The target is an antibiotic biosynthesis monooxygenase from Alphaproteobacteria.

Target sequence: MISLSAIVPAKPGSEAAMKAALMDMAAYVRDNEPGTVDYYISQGIERPQIFTTYERFTDQAALEAHNGSDAIAKFFEIAQPLLDGEILVFIGSEVSTRADRG

Starting nanobody, numbered sequentially along the chain: EVQLVESGGGLVQPGGSLRLSCTTSTSVSSIFMAGWYRQAPGKQRELVASIFKSGKINYADSMKGRFTISRDNARNTVFLEMNNLTTEDTAVYYCNALHFRGDEYLRSYWGQGTQVTVSS

Every structure and outcome here reflects a computational prediction of the interface, and none was measured in a laboratory.

The p.Tyr105Lys variant's predicted binding paralleled that of the starting design, which remained the incumbent. In the binder's CDR3, Tyr105 lay against the target's Glu86 and Leu88, and lysine kept both contacts. Its long aliphatic stem could presumably stand in for the ring, while a positive charge near Glu86 brought no evident gain.

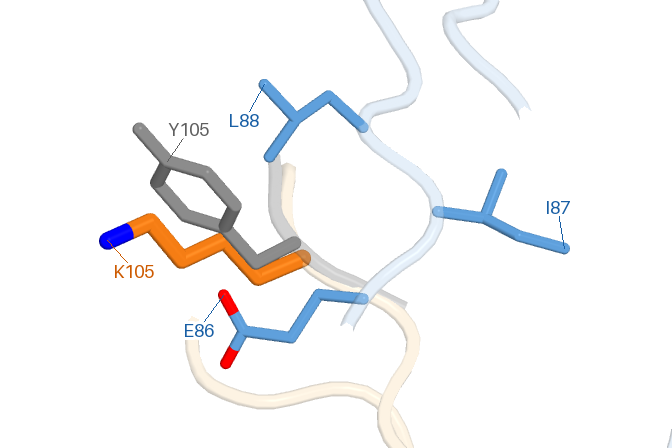
The p.Tyr105Lys substitution beside target Glu86, Ile87 and Leu88, with the old side chain gray, the new one orange and the target's residues blue. The close-ups each come from a single predicted structure, whose polar contacts are dashed; the text follows the consensus of the predictions, so the two can differ.

With p.Lys56His, the binder was predicted to hold the target about as tightly as the incumbent. Lys56, in CDR2, had rested against target Gly68 and Asp70 and formed a salt bridge with the aspartate. Histidine offered Asp70 a hydrogen bond instead, apparently an adequate exchange, but the lysine stayed.

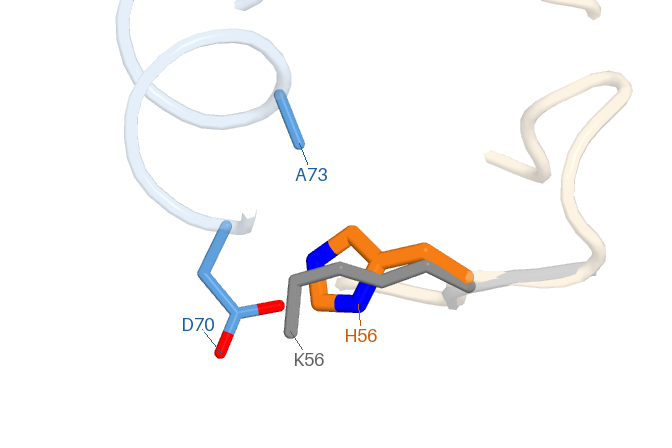
The p.Lys56His substitution near target Asp70 and Ala73, with the old binder superimposed on the new pose.

I'd call p.Met33Leu a winner for predicted binding, and it became the incumbent. Met33, in CDR1, had touched Phe76 and Gln80 on the target's helix, whereas leucine kept only Phe76. Nearby, however, binder Phe32 gained target Ile72, binder Phe52 reached target Gly68, and binder Lys56 found a hydrogen bond to the Gly68 backbone. I suspect the shorter, branched side chain let both loops settle more closely onto the helix.

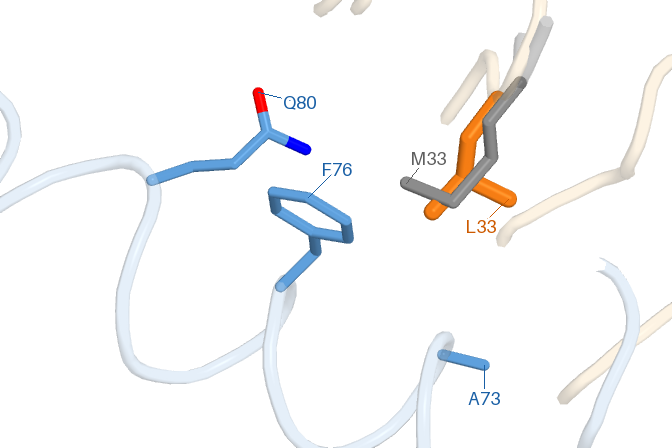
The p.Met33Leu substitution with target Ala73, Phe76 and Gln80.

The p.Leu106Thr variant's modelled binding fell far short of the incumbent's. Leu106, in CDR3, had linked two parts of the site, its side chain meeting Phe76 on the target's helix while its backbone hydrogen-bonded to that of Ile87 on the target's strand. With threonine, the complex could not be placed reliably. A shorter, more polar residue probably could not fill this hydrophobic position.

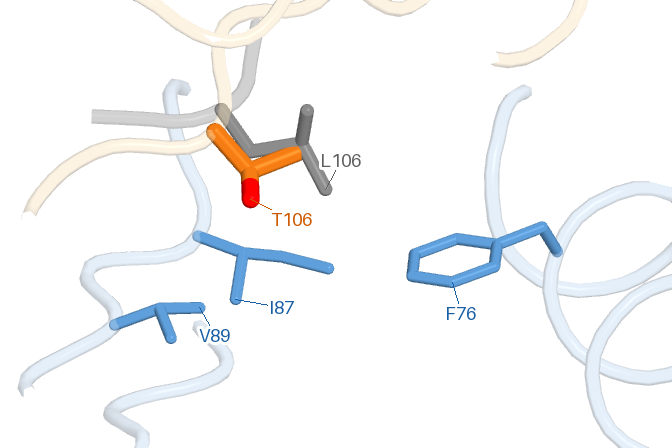
The p.Leu106Thr substitution with target Phe76, Ile87 and Val89.

With p.Asn58Tyr, the binder was predicted to grip the target more tightly, and this design took over as the incumbent. Asn58, in CDR2, had reached only target Ala73. Tyrosine extended along the helix over Asp70, Ala73 and Lys74 and made a hydrogen bond to Glu77. A flat ring with a polar tip seemed well suited to a surface where a small alanine sits among charged side chains.

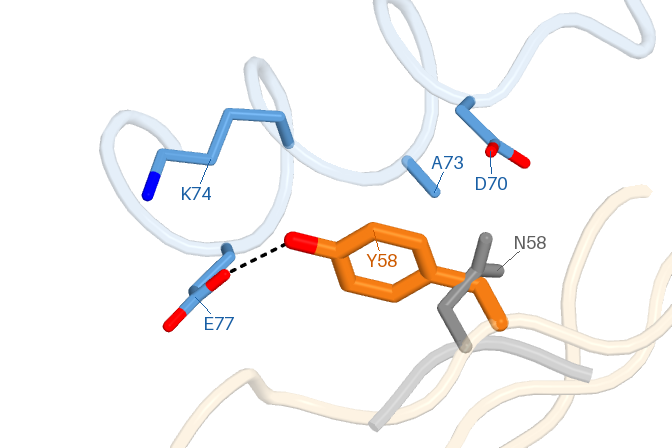
The p.Asn58Tyr substitution with target Asp70, Ala73, Lys74 and Glu77.

I'd count p.Phe32Met as a loss for predicted binding. The CDR1 phenylalanine had nestled against target Asn67, Ile72 and Phe76, and methionine only grazed them. Binder Phe52 also lost its contact with Ile72. Hydrophobicity alone was evidently insufficient, and the breadth and rigidity of the ring may have helped hold this cluster together.

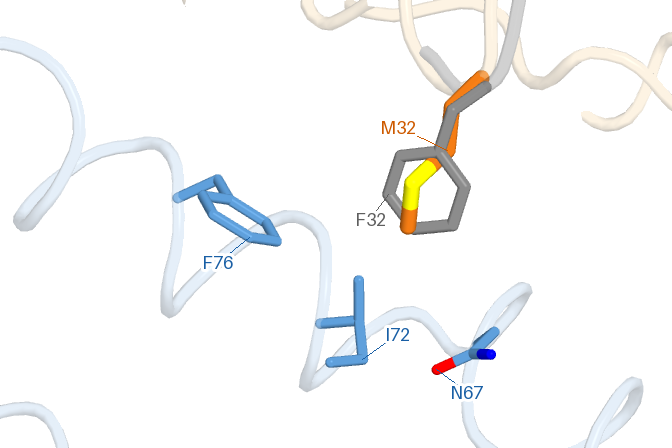
The p.Phe32Met substitution with target Asn67, Ile72 and Phe76.

The p.Tyr58Arg variant greatly underperformed the incumbent in predicted binding. Arginine retained target Ala73 but gave up the tyrosine's contacts with Asp70 and Lys74 and its hydrogen bond to Glu77. The binder's framework Tyr37 also lost its hydrogen bond to target Gln80. Despite the acidic residues nearby, no salt bridge appeared, and the flexible side chain seemed a poor replacement for a ring lying along the helix.

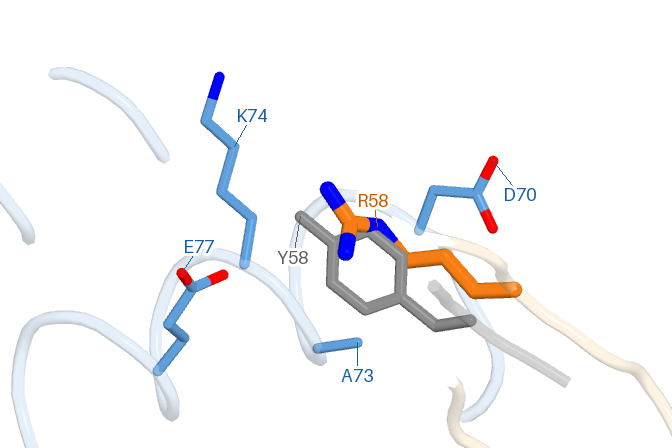
The p.Tyr58Arg substitution with target Asp70, Ala73, Lys74 and Glu77.

With p.Phe100Arg, the binder was expected to bind far less tightly. Phe100, in CDR3, had covered Val89 on the target's strand, which arginine scarcely reached. Binder Leu106 meanwhile traded target Phe76 for Val89. My reading is that the phenylalanine both shielded a nonpolar spot and kept the leucine facing the helix, and that a charged side chain did neither well.

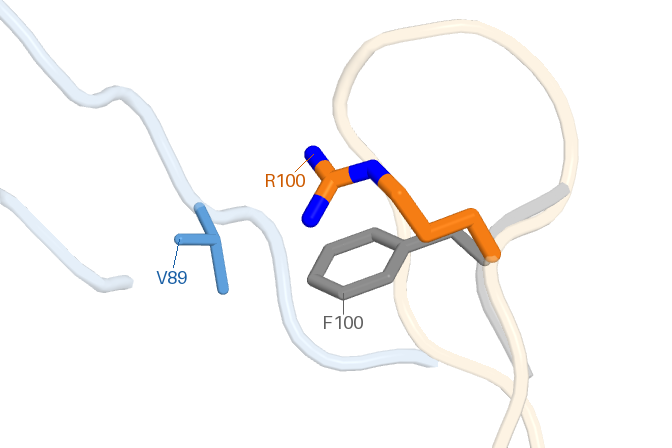
The p.Phe100Arg substitution with target Val89.

I'd call p.Gly102Asp + p.Glu104Ile a gain for predicted binding, and both CDR3 substitutions passed into the new incumbent. Binder position 102 made no lasting contact with the target as either glycine or aspartate. Glu104 had touched target Phe90 and formed a backbone hydrogen bond with Val89; isoleucine preserved both and added Leu88. A beta-branched hydrophobic residue is a natural partner for this nonpolar strand. Still, neither substitution was tested alone, and the aspartate could have contributed through the loop's conformation.

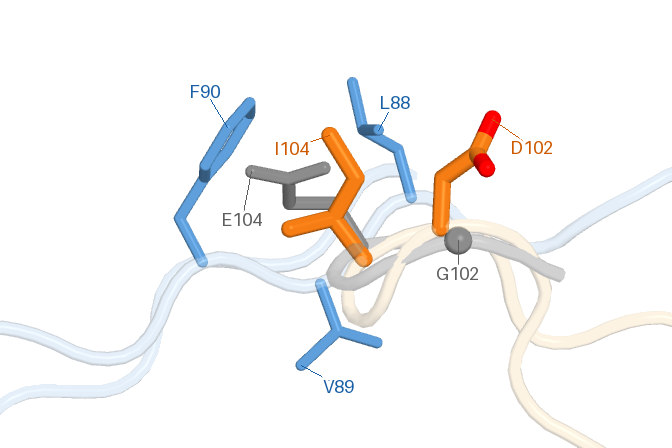
The p.Gly102Asp + p.Glu104Ile substitutions with target Leu88, Val89 and Phe90.

The p.Tyr105Gly variant's computed binding lagged far behind the incumbent's. Where tyrosine had lain across target Glu86 and Leu88, glycine only brushed the Glu86 to Leu88 stretch, and the neighboring binder Ile104 lost Leu88 too. Since lysine had been tolerated here, the likely problem was having no side chain at all, which removed surface contact and may have loosened the backbone beside the target's strand.

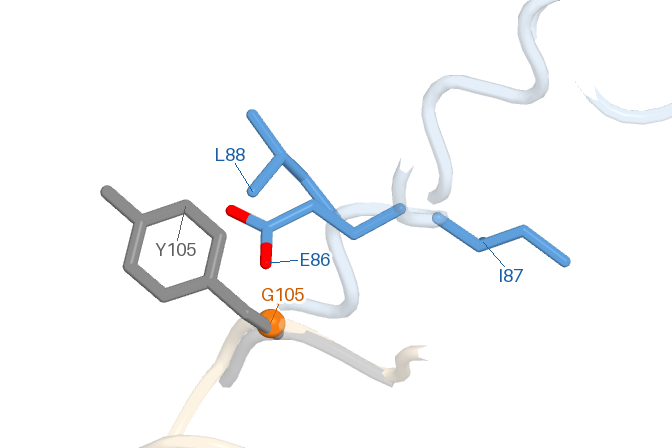
The p.Tyr105Gly substitution with target Glu86, Ile87 and Leu88.

With p.Phe100Gly, the modelled binder held the target much less tightly. Glycine lost the ring's contact with target Val89, and binder Leu106 again took up contact with that valine. The disturbance spread through CDR3: Leu98 left target Gln80, Arg101 lost its salt bridge to target Glu86, and Ile104 left target Leu88. Together with the arginine result, this suggested that Phe100 organized the loop as well as touching the target.

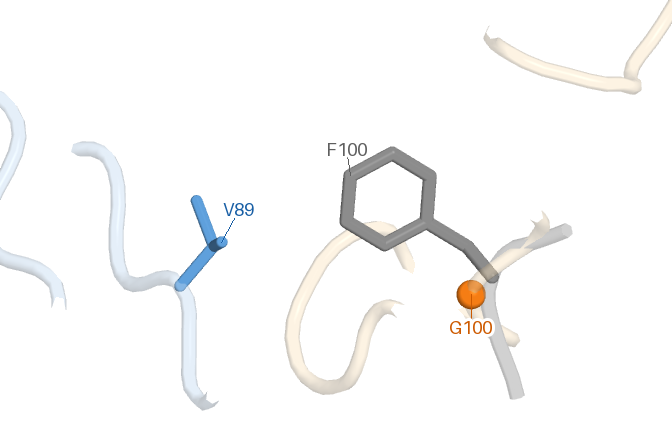
The p.Phe100Gly substitution with target Val89.

I'd rate p.Leu106Asp a heavy loss for predicted binding. As with threonine, no dependable arrangement of the complex emerged to replace the one in which leucine met target Phe76 and paired with the Ile87 backbone. Burying a carboxylate beside a phenyl ring is costly, and the target's nearby Glu86 might add repulsion. Both results at this position pointed to a need for nonpolar bulk.

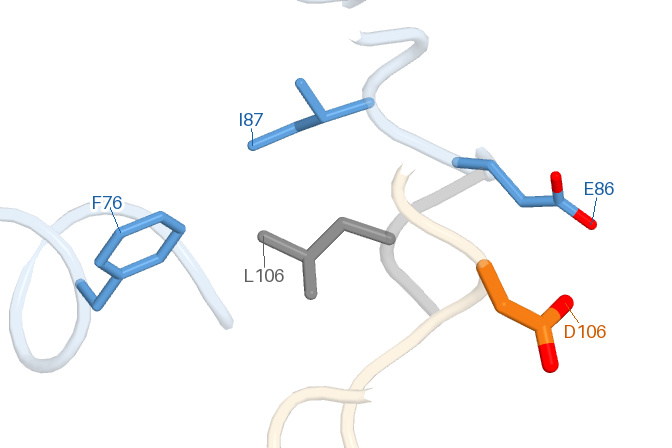
The p.Leu106Asp substitution with target Phe76, Glu86 and Ile87.

The p.Phe52Leu + p.Lys56Arg variant roughly matched the incumbent in predicted binding, and neither CDR2 substitution was kept. Phe52 had spanned target Gly68, Ser69, Ile72 and Ala73, of which leucine retained Gly68 and Ala73. Arg56 preserved the salt bridge to target Asp70 but not the hydrogen bond to the Gly68 backbone. Binder Tyr58 shifted its packing from target Asp70 to Glu77, and binder Leu98 lost target Gln80. The site seemed to absorb these changes, though the two substitutions' effects could not be separated.

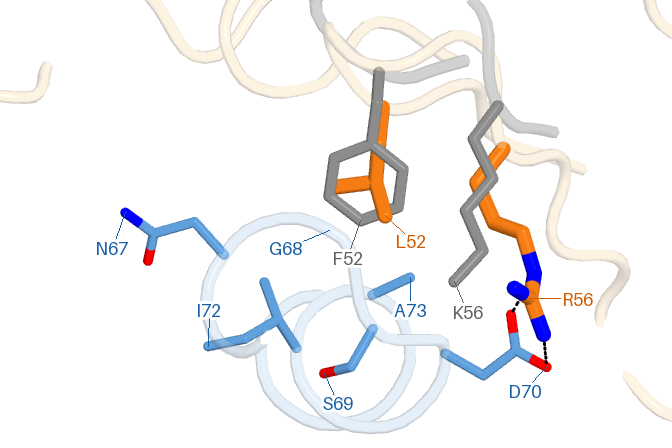
The p.Phe52Leu + p.Lys56Arg substitutions with target Gly68, Ser69, Asp70, Ile72 and Ala73.

With p.Arg107His, the binder's expected hold on the target was about as tight as before, so the arginine stayed. This CDR3 residue had leaned against target Glu86 and formed a salt bridge with it. Histidine kept the contact and supplied a hydrogen bond. Much as at binder position 56, a polar partner for the carboxylate seemed sufficient.

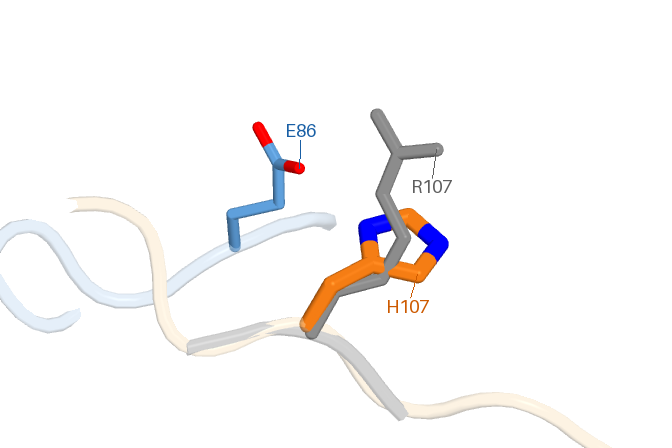
The p.Arg107His substitution with target Glu86.

I'd call p.Tyr105His neutral for predicted binding, and the incumbent stood. Histidine lay against target Glu86 and Leu88, as tyrosine had. Around it, binder Arg101, Ile104 and Leu106 gained side-by-side contact with target Glu86, Val89 and Ile87, respectively, while Ile104 lost Leu88 and Leu106 lost Phe76. These shifts apparently balanced out. Tyrosine, lysine and histidine had now all served here, suggesting that a substantial side chain mattered more than its identity.

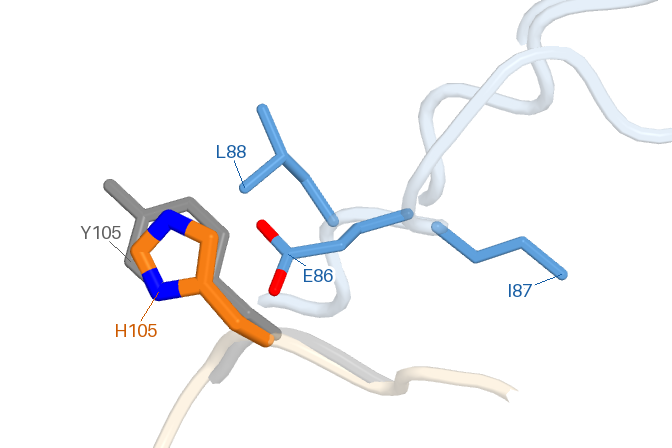
The p.Tyr105His substitution with target Glu86, Ile87 and Leu88.

The p.Phe52Met variant underperformed the incumbent in modelled binding. Methionine kept the ring's contacts with target Gly68, Ser69 and Ala73 but not with Ile72, and binder Lys56 lost its hydrogen bond to the Gly68 backbone. Both interactions had also vanished in the leucine and arginine design without a clear penalty, so I would not blame the decline on them alone.

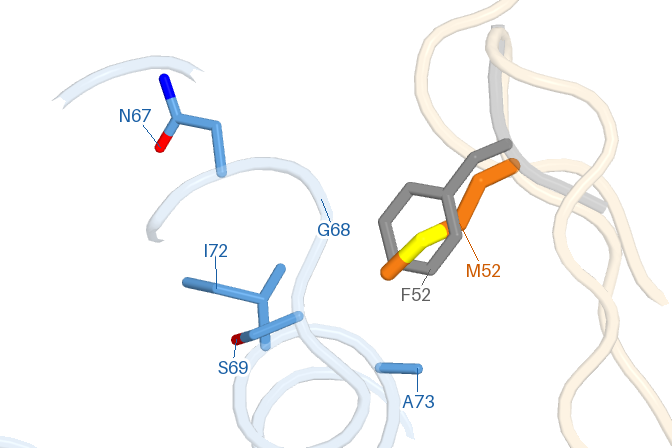
The p.Phe52Met substitution with target Gly68, Ser69, Ile72 and Ala73.

With p.Tyr58Trp, the binder was predicted to bind less tightly. Tryptophan covered target Asp70, Ala73 and Lys74, as tyrosine had, but made no hydrogen bond to Glu77. Asparagine, arginine and tryptophan all lacked that bond and all fared worse than tyrosine. I infer that the position rewarded a ring with a well-placed hydroxyl, which extra aromatic surface could not replace.

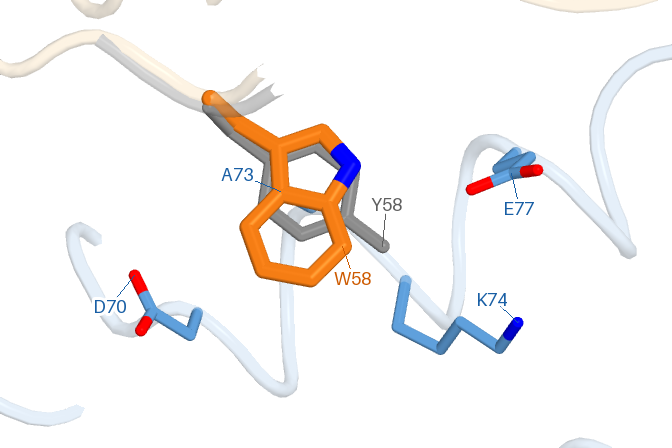
The p.Tyr58Trp substitution with target Asp70, Ala73, Lys74 and Glu77.

I'd judge p.Phe52Asn neutral for predicted binding, which left phenylalanine in place. Asparagine gave up the ring's contacts with target Ser69, Ile72 and Ala73 and only skimmed Gly68. Methionine had preserved much more of that surface yet fared worse, so the contacts did not explain the results at this position.

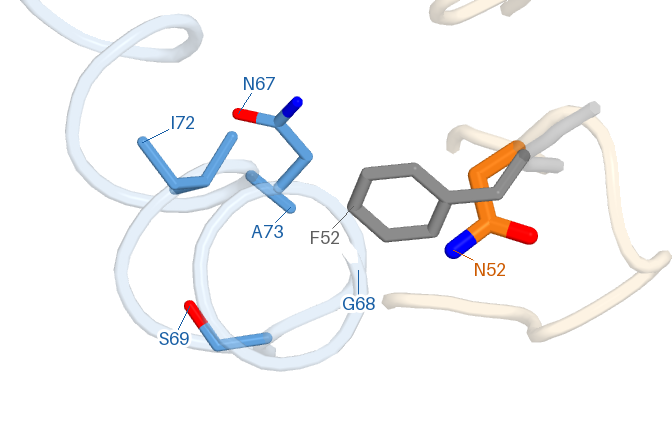
The p.Phe52Asn substitution with target Gly68, Ser69, Ile72 and Ala73.

The best design overall was therefore p.Met33Leu + p.Asn58Tyr + p.Gly102Asp + p.Glu104Ile. Its predicted binding was far better than the starting nanobody's, and its interface was modelled with confidence.

Final sequence: EVQLVESGGGLVQPGGSLRLSCTTSTSVSSIFLAGWYRQAPGKQRELVASIFKSGKIYYADSMKGRFTISRDNARNTVFLEMNNLTTEDTAVYYCNALHFRDDIYLRSYWGQGTQVTVSS

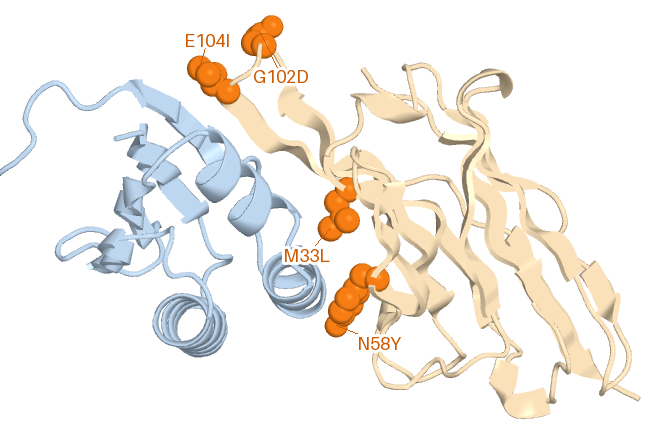
The whole final complex, with the target pale blue, the binder pale orange and the side chains that differ from the start as orange spheres.

Taken together, the predictions favored a binder that engaged both the target's helical stretch from Asn67 to Gln80 and its strand from Ile87 to Phe90. On the helix, they favored phenylalanine at binder position 32 against Asn67, Ile72 and Phe76, leucine at 33 beside Ala73 and Phe76, and tyrosine at 58 lying over Ala73 and hydrogen-bonding to Glu77. Binder Tyr37 and Asn96 supplied hydrogen bonds to target Gln80, although neither was varied.

Along the strand, the favored arrangement paired the backbones of binder residues 104 and 106 with target Val89 and Ile87 and surrounded them with nonpolar side chains. Binder Leu106, reaching to target Phe76, and binder Phe100, covering target Val89, tolerated none of the replacements tried. Isoleucine at 104 suited target Leu88 and Phe90, with the caveat that it arrived together with binder Asp102. Position 105 needed a sizeable side chain over target Glu86 and Leu88 but accepted several kinds.

The acidic edges were more forgiving, with either a salt bridge or a hydrogen bond serving from binder position 56 to target Asp70 and from 107 to target Glu86. Position 52 followed no simple rule. The predictions argued against small polar or acidic residues at binder position 106, arginine or glycine at 100, glycine at 105, arginine or tryptophan at 58, and methionine at 32 or 52.